The target was an HTH DNA binding domain-containing protein from bacteria.

Target sequence: MITLYLVSYGLLKMPSLYLSDFFEKHRSSYYDALSRVRTSNDLIHWIKFFLTAVYETSEKGRLTFDRILALKNKVDKQIVTLNRKAVVGQKLINYLYKKPVVIANDIANYLDITAKSANSLISDFENLGVLREMTGFRRNRVYIFKEYTDLF

Starting binder sequence: SKEIQRAVALKMLKLSGMSEKQLKSFNKKFDEAFKEFREKFGDSDDEDIKLLLSIASKRALKFFKKINKQ

Modelled complex:
Amino acid sequence: MITLYLVSYGLLKMPSLYLSDFFEKHRSSYYDALSRVRTSNDLIHWIKFFLTAVYETSEKGRLTFDRILALKNKVDKQIVTLNRKAVVGQKLINYLYKKPVVIANDIANYLDITAKSANSLISDFENLGVLREMTGFRRNRVYIFKEYTDLF
Amino acid sequence: SKEIQRAVALKMLKLSGMSEKQLKSFNKKFDEAFKEFREKFGDSDDEDIKLLLSIASKRALKFFKKINKQ
């Protein structure tokens, strides 16, 4: 259940798993296949190239899914180390799979907690290496679940 | 999943300037190639393939990049 939830959100944010990304990365083969249709009516070659693109793209999606599962298992163990904060920590990490780039107000609103409590939990997640501050802004600091976004 | 793949492959050829005459045998050739491909690689029943295939064009890619930009 949680796994399907993560895959759903991950796939929506993974342009690199799209079929068109395969064609961009394999442009010479793509244009060669089109040229063969134009010059030799070789529809079979084009269709086989297309089916290969679908296969490779879906396998890349599976590999990314497996990596998300491995990351989840790692992070779940890290969250347990927060002891009495582990329950709220698990709620935060589940939110971060949906929205891996956040500010403290996003977290406070989602968890229905004070800004002070949200900043404390962010500090805990930074100490675990789960959240990383993206910029040195004095106010409205932006935090990223980097290990997750790096999977994409 | 087969019929979605057929539709996307055909649309890409039409958008690439292929005429109805050039595509007259497309459906027969697609069925032939798909059967051969399935025998070699087996079936993929991944439900998420349907989502990925629906975003086959550069327009869709640009749109999703714009929406997902952080």
């Amino acid at each position: 259940m949680i796994t399907l939830y993560l895959v759903s959100y991950g796939l929506l944010k993974m342009p690199s798993l799209y079929l068109s990304d395969f064609f961009e990365k394999h442009r010479s083969s793509y244009y060669d296949a089109l040229s063969r249709v134009r010059t030799s009516n070789d529809l079979i070659h084009w269709i086989k190239f297309f089916l290969t693109a679908v296969y490779e793209t879906s396998e890349k999606g599976r590999l990314t899914f497996d990596r998300i599962l491995a990351l989840k298992n790692k992070v779940d163990k890290q969250i347990v180390t927060l002891n009495r904060k582990a329950v709220v920590g698990q709620k935060l990490i589940n939110y971060l799979y949906k929205k891996p780039v956040v500010i403290a107000n996003d977290i406070a609103n989602y968890l229905d907690i004070t800004a002070k409590s949200a900043n404390s939990l962010i500090s805990d997640f930074e100490n675990l290496g789960v959240l990383r501050e993206m910029t040195g802004f004095r106010r409205n600091r932006v935090y990223i679940f980097k290990e997750y976004t790096d999977l994409f | 999943s087969k019929e979605i793949q057929r539709a996307v492959a055909l649309k890409m050829l039409k958008l690439s300037g292929m005429s109805e005459k050039q595509l007259k045998s497309f459906n027969k050739k697609f069925d032939e190639a798909f059967k051969e491909f399935r025998e070699k690689f087996g079936d993929s029943d991944d439900e998420d393939i349907k989502l990925l295939l629906s975003i086959a064009s550069k327009r869709a890619l640009k749109f999703f990049k714009k929406i997902n930009k952080q």

Every structure and binding outcome here was predicted by computer, not measured.

## Variant 1

We begin with three binder substitutions: glutamine 5 to isoleucine, glutamine 22 to alanine and phenylalanine 30 to histidine. Predicted binding was severely impaired. In helix 1, Ile5 kept glutamine's contacts with target Phe50 and Val54. In helix 2, Ala22 still only grazed the target, while His30 held target Ile47 but lost Leu51. A polar ring plausibly suited that hydrophobic patch poorly, though no substitution was tested alone. The starting design remained the running best.

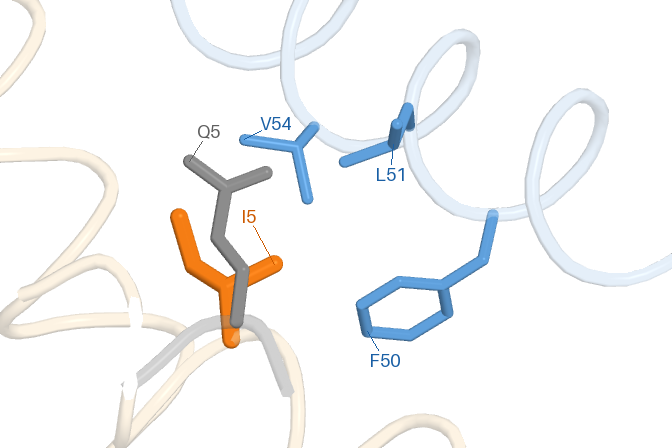
Glutamine 5 to isoleucine near target Phe50, Leu51 and Val54, with the old side chain gray, the new one orange and target residues blue. In every panel, a dashed line is a polar contact in that particular model; only those that persist from model to model count as bonds in the text.

## Variant 2

For the variant taking aspartate 48 to leucine, isoleucine 49 to methionine and phenylalanine 63 to methionine, all in binder helix 3, the predicted strength of binding grew. Asp48 and Phe63 had made no lasting target contact. Now Leu48 lay against target Leu11, Arg62 and Phe65, and Met63 against target Leu19, Ser20 and Phe23. Met49 kept isoleucine's contact with target Ser58 and added Tyr55 and Glu59.

Elsewhere, binder Leu52 gained a backbone hydrogen bond to target Ser58, while binder Met12 lost target Phe23 and Tyr30. Wider nonpolar coverage probably explained the net gain, and all three substitutions were carried forward.

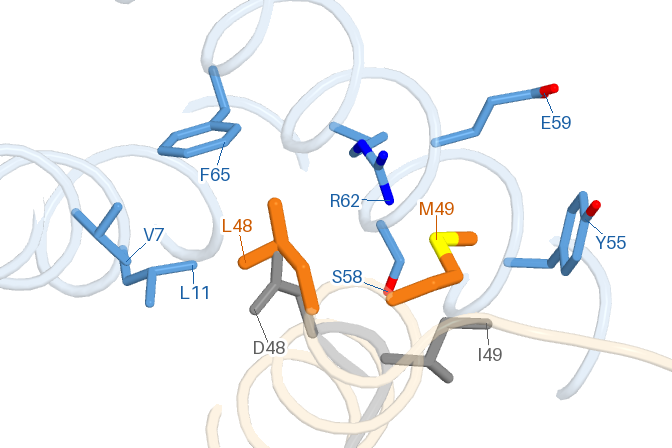
Isoleucine 49 to methionine and aspartate 48 to leucine near target Leu11, Tyr55, Ser58, Glu59, Arg62 and Phe65, with the old binder overlaid on the new pose.

## Variant 3

With phenylalanine 34 to tyrosine and phenylalanine 37 to valine in binder helix 2, the design appeared in the predictions to roughly match the running best. Tyr34 preserved the contact with target Leu51. Val37 retained target Leu51 and Tyr55, trading Thr52 for Lys48, and binder Arg38 also reached that tyrosine. The hydrophobic contacts seemed largely intact, but neither substitution was kept.

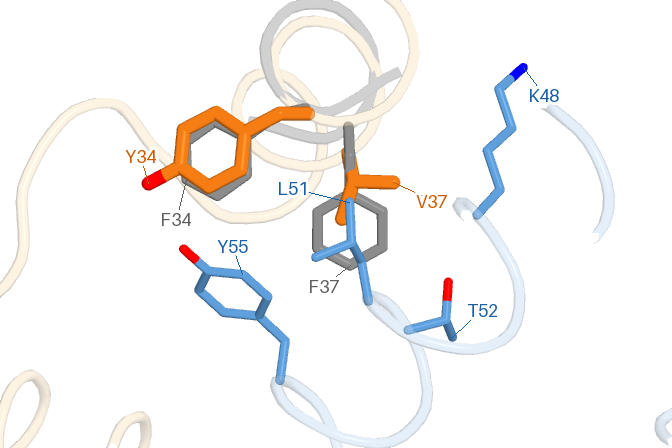
Phenylalanine 37 to valine and phenylalanine 34 to tyrosine beside target Lys48, Leu51, Thr52 and Tyr55.

## Variant 4

Introduced into the running best, methionine 18 to isoleucine and alanine 56 to methionine produced a large predicted loss in binding. From a binder loop, Met18 had reached target Leu34, Val37 and Arg38, while Ala56 in helix 3 had touched target Val54. Branched isoleucine may have lacked methionine's reach, but the variant could not be placed reliably, so the cause stayed open.

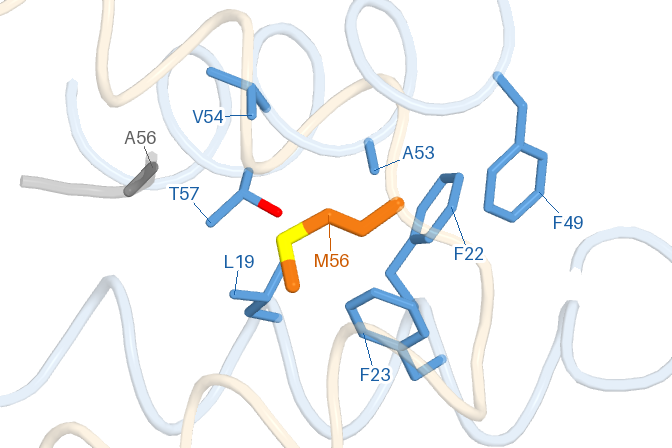
Alanine 56 to methionine, overlaid on the earlier pose near target Leu19, Phe23, Val54 and Thr57.

## Variant 5

The variant combining alanine 9 to methionine, glutamine 22 to phenylalanine and alanine 33 to serine was predicted to bind far less tightly than the running best. Binder Ala9 had nestled against target Trp46 and Phe50, binder Ala33 against target Ile47, and binder Gln22 had skimmed the target around Leu43. No dependable complex emerged. Added bulk at 9 or 22 may have crowded the interface, or serine's hydroxyl may have suited its nonpolar neighbor poorly.

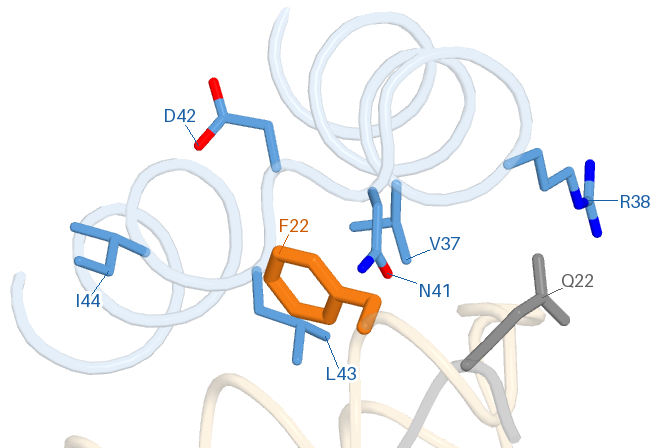
Glutamine 22 to phenylalanine, overlaid on the earlier pose near target Val37, Arg38, Asn41 and Leu43.

## Variant 6

Under lysine 29 to glutamate and phenylalanine 37 to valine, predicted binding was badly impaired, and the binder's placement became uncertain. Binder Lys29 had rested on target Leu43 and Ile44, and binder Phe37 on target Leu51, Thr52 and Tyr55. Since Val37 had been tolerated alongside Tyr34, suspicion fell on glutamate, which offers less hydrocarbon than lysine and reverses the charge.

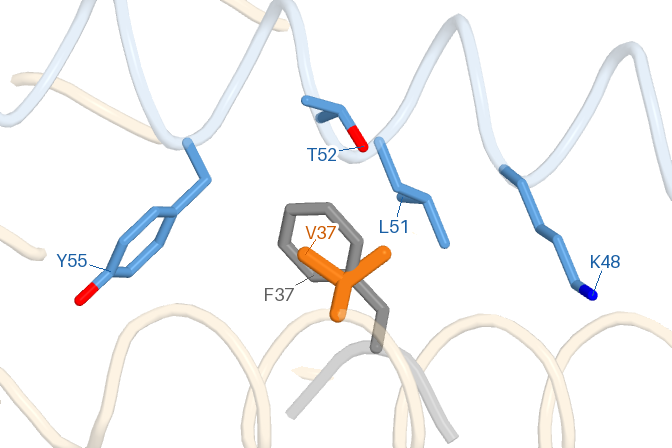
Phenylalanine 37 to valine beside target Lys48, Leu51, Thr52 and Tyr55.

## Variant 7

For leucine 13 to phenylalanine, phenylalanine 30 to leucine and phenylalanine 34 to methionine together, the computed strength of binding shrank sharply. Binder Leu13 had met target Trp46, while the binder's two rings had covered target Leu51, with Phe30 also on Ile47. All the replacements were hydrophobic, so shape probably mattered, though there was no trustworthy pose to show where.

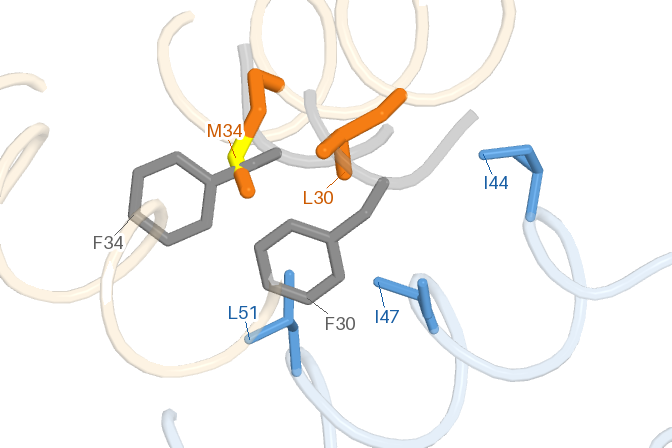
Phenylalanine 30 to leucine and phenylalanine 34 to methionine near target Ile44, Ile47 and Leu51.

## Variant 8

With aspartate 43 to valine and alanine 56 to methionine in place, the binder was predicted to fall far short of the running best. Binder Asp43, in a loop, had no stable target contact, and binder Ala56 had touched target Val54. The new arrangement was unresolved, and the old contacts did not explain the loss. Valine might have disturbed the loop, since aspartate often supports turns.

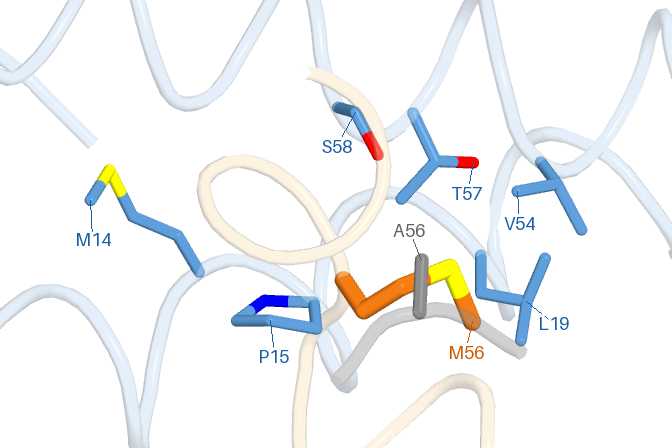
Alanine 56 to methionine, overlaid on the earlier pose near target Met14, Pro15, Leu19, Val54, Thr57 and Ser58.

## Variant 9

Introducing leucine 13 to isoleucine and serine 25 to leucine produced a steep drop in predicted binding, leaving no convincing complex. Binder Leu13 had leaned on target Trp46, and binder Ser25 had only brushed target Leu43. Isoleucine branches closer to the backbone than leucine and may have fitted the tryptophan poorly, although extra bulk at 25 could also have interfered.

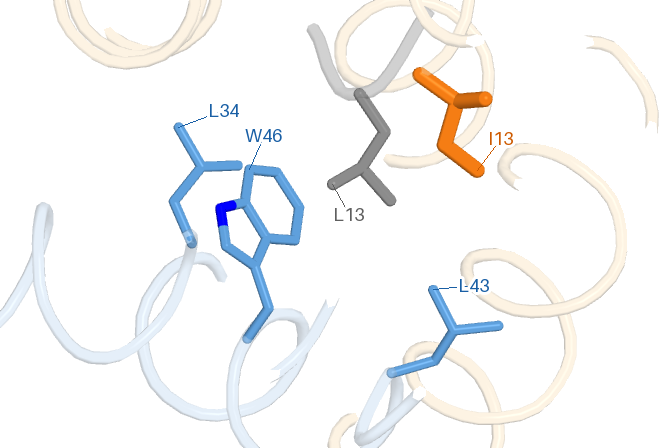
Leucine 13 to isoleucine, overlaid on the earlier pose near target Leu34, Leu43 and Trp46.

## Variant 10

The lysine 29 to glycine and phenylalanine 34 to valine variant was expected to bind much less tightly than the running best. Where binder Lys29 had covered target Leu43 and Ile44, glycine only grazed Ile44 and Ile47. Binder Val34 no longer held target Leu51, and binder Met49 lost target Glu59. Trimming both side chains likely uncovered hydrophobic surface, and glycine may also have loosened helix 2.

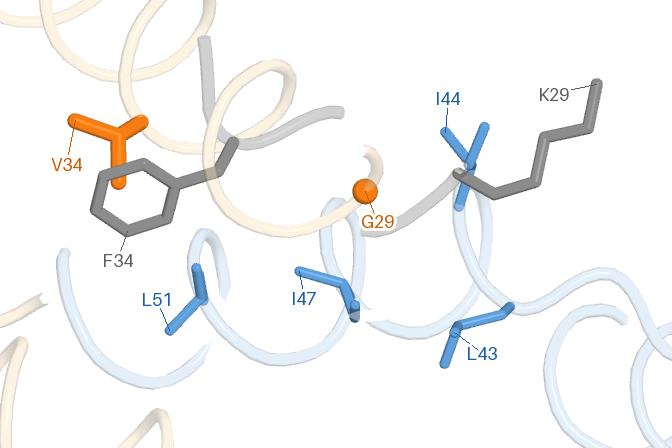
Lysine 29 to glycine and phenylalanine 34 to valine near target Leu43, Ile44, Ile47 and Leu51.

## Variant 11

Under serine 16 to leucine and glutamate 32 to alanine, predicted binding was roughly preserved. In helix 1, Leu16 still touched target Leu34, but the backbone hydrogen bond to target Arg38 disappeared. In helix 2, Ala32 gave up glutamate's contact with target Ile44. New packing, including binder Gln5 on target Phe50 and Leu51 and binder Leu13 on target Val37, may have compensated. The running best stood.

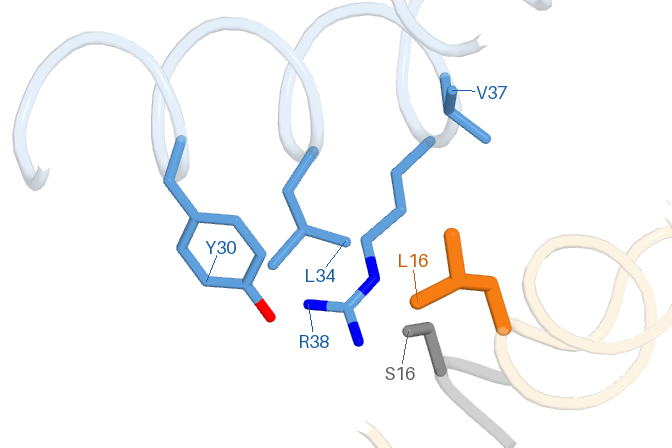
Serine 16 to leucine near target Tyr30, Leu34, Val37 and Arg38.

## Variant 12

For the glutamate 36 to arginine and leucine 52 to methionine variant, the predicted strength of binding shrank greatly. Binder Glu36 had formed a salt bridge with target Lys48, whereas arginine, sharing that lysine's charge, found no steady partner. Binder Leu52 had sat against target Ser58 and Arg62, with a backbone hydrogen bond to the serine, but methionine merely brushed target Phe65. The binder shifted, and its Asp46 lost a salt bridge to target Arg62. Either substitution could have started the movement.

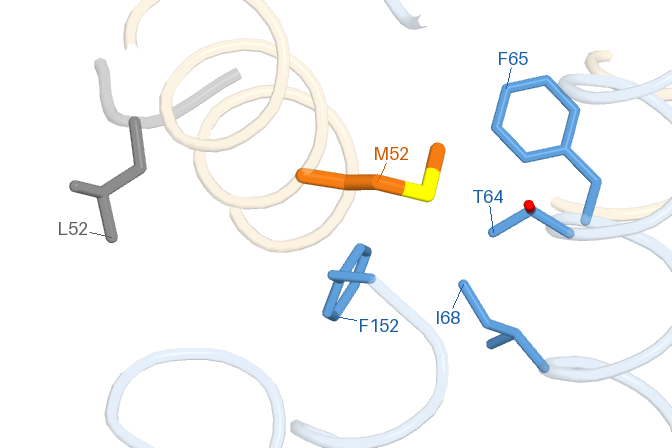
Leucine 52 to methionine near target Thr64, Phe65, Ile68 and Phe152, with the old binder overlaid on the new pose.

## Variant 13

With leucine 13 to tryptophan, glutamine 22 to serine and leucine 52 to serine, the binder was predicted to underperform the running best by a wide margin, with no reliable placement. Binder Gln22 had been peripheral, but binder Leu13 had met target Trp46, and binder Leu52 target Ser58 and Arg62. Tryptophan may have been too large at the first leucine site, or serine too small and polar at the second.

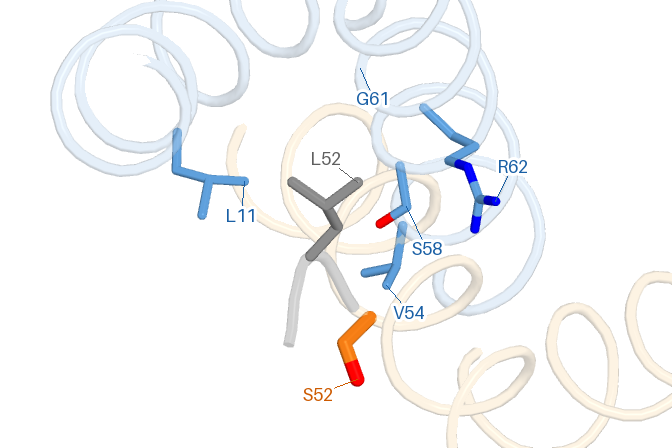
Leucine 52 to serine, overlaid on the earlier pose near target Leu11, Val54, Ser58, Gly61 and Arg62.

## Variant 14

Introduced into the running best, alanine 56 to methionine and arginine 59 to glutamate produced a gain in predicted binding. In binder helix 3, Met56 exchanged alanine's contact with target Val54 for a broad patch of Met14, Pro15, Leu19, Thr57 and Ser58. Arg59 had only skimmed target Ser16 and Leu19, while Glu59 settled against both and against Pro15.

Met56 had fared badly in variants 4 and 8, so either its partners there were harmful or it needed Glu59, perhaps to make room. Both substitutions were carried forward.

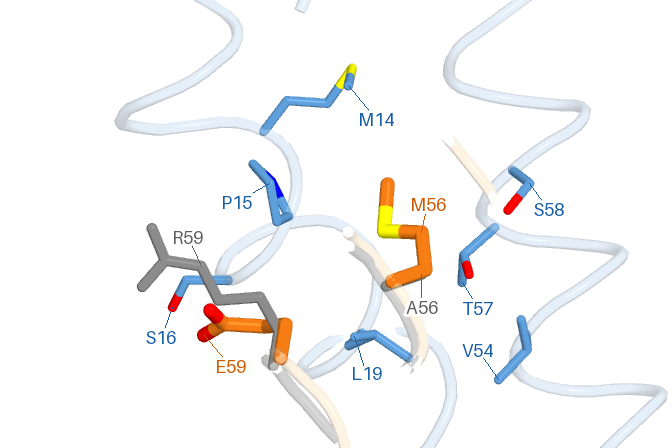
Alanine 56 to methionine and arginine 59 to glutamate near target Met14, Pro15, Ser16, Leu19, Thr57 and Ser58.

## Variant 15

The variant with phenylalanine 37 to asparagine, leucine 52 to arginine and glutamate 59 to isoleucine was expected to bind far less tightly than the new running best. No credible pose remained. Binder Phe37 had covered target Leu51, Thr52 and Tyr55, and binder Glu59 had met target Pro15, Ser16 and Leu19. Binder Leu52 had fitted against target Ser58, Gly61 and Arg62. Asparagine probably sacrificed hydrophobic packing, and the new arginine may have been repelled by the target's own.

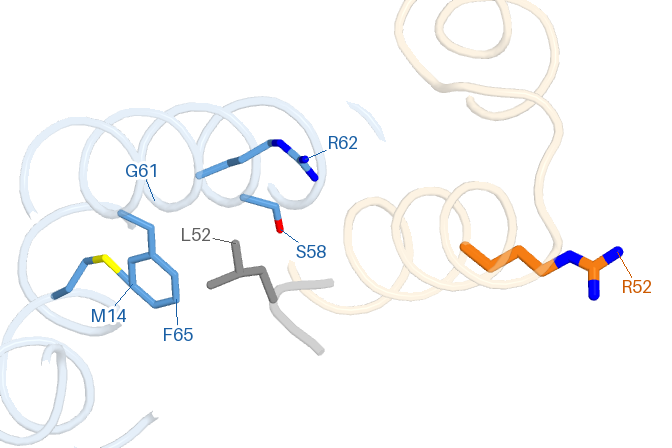
Leucine 52 to arginine, overlaid on the earlier pose near target Met14, Ser58, Gly61, Arg62 and Phe65.

## Variant 16

Under phenylalanine 30 to isoleucine, alanine 33 to phenylalanine and phenylalanine 37 to glutamate, predicted binding was heavily impaired, and the complex could not be modelled with confidence. These helix 2 residues had jointly covered target Ile47, Lys48, Leu51, Thr52 and Tyr55. Losing the ring at 30, crowding position 33 or burying a charge at 37 could each have spoiled that fit.

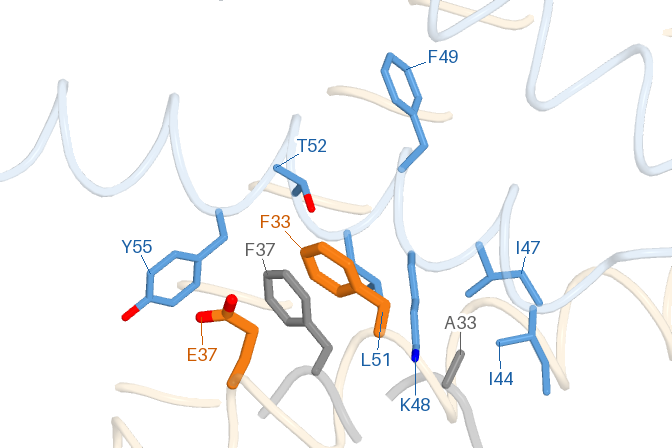
Phenylalanine 37 to glutamate and alanine 33 to phenylalanine, overlaid on the earlier pose near target Ile47, Lys48, Leu51, Thr52 and Tyr55.

## The overall best

Variant 14 was the best design, with a confidently modelled interface and far better predicted binding than the start. It carried Leu48, Met49, Met56, Glu59 and Met63, all in binder helix 3.

Final binder sequence: SKEIQRAVALKMLKLSGMSEKQLKSFNKKFDEAFKEFREKFGDSDDELMKLLLSIMSKEALKMFKKINKQ

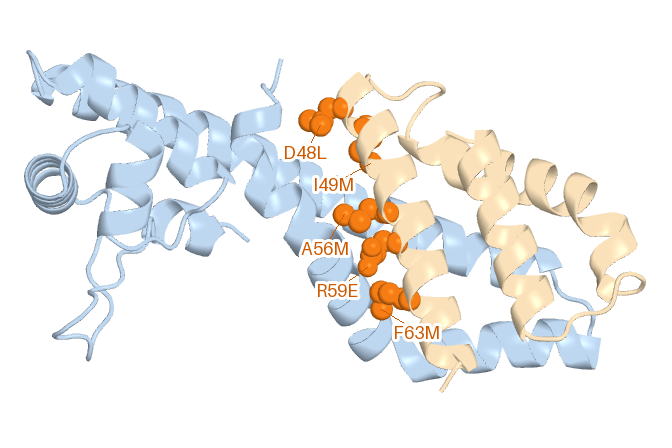
The final complex, with the target pale blue, the binder pale orange and side chains that differ from the start as orange spheres.

## What the predictions favored

Because substitutions always came in groups, each preference was an inference. Above all, the predictions favored broad hydrophobic coverage. In binder helix 1, Ala9, Met12 and Leu13 covered the patch formed by target Trp46 and Phe50, and loop residue Met18 reached target Val37 and Arg38. Helix 2 offered Lys29 to target Leu43 and Ile44, and Phe30 and small Ala33 to target Ile47. Near target Leu51 and Tyr55, the binder did best with an aromatic ring at 34 and a nonpolar side chain at 37.

The predicted gains came in helix 3, with leucine at 48 against target Arg62 and Phe65, flexible methionines at 49, 56 and 63, and glutamate at 59 against target Pro15, Ser16 and Leu19. Binder Glu36 and Asp46 supplied negative charges for target Lys48 and Arg62.

The predictions argued against replacing binder Leu13, Phe30 or Leu52, even with other hydrophobic residues, against losing the long side chain at 29, and against a polar residue at 37 or a positive charge at 36.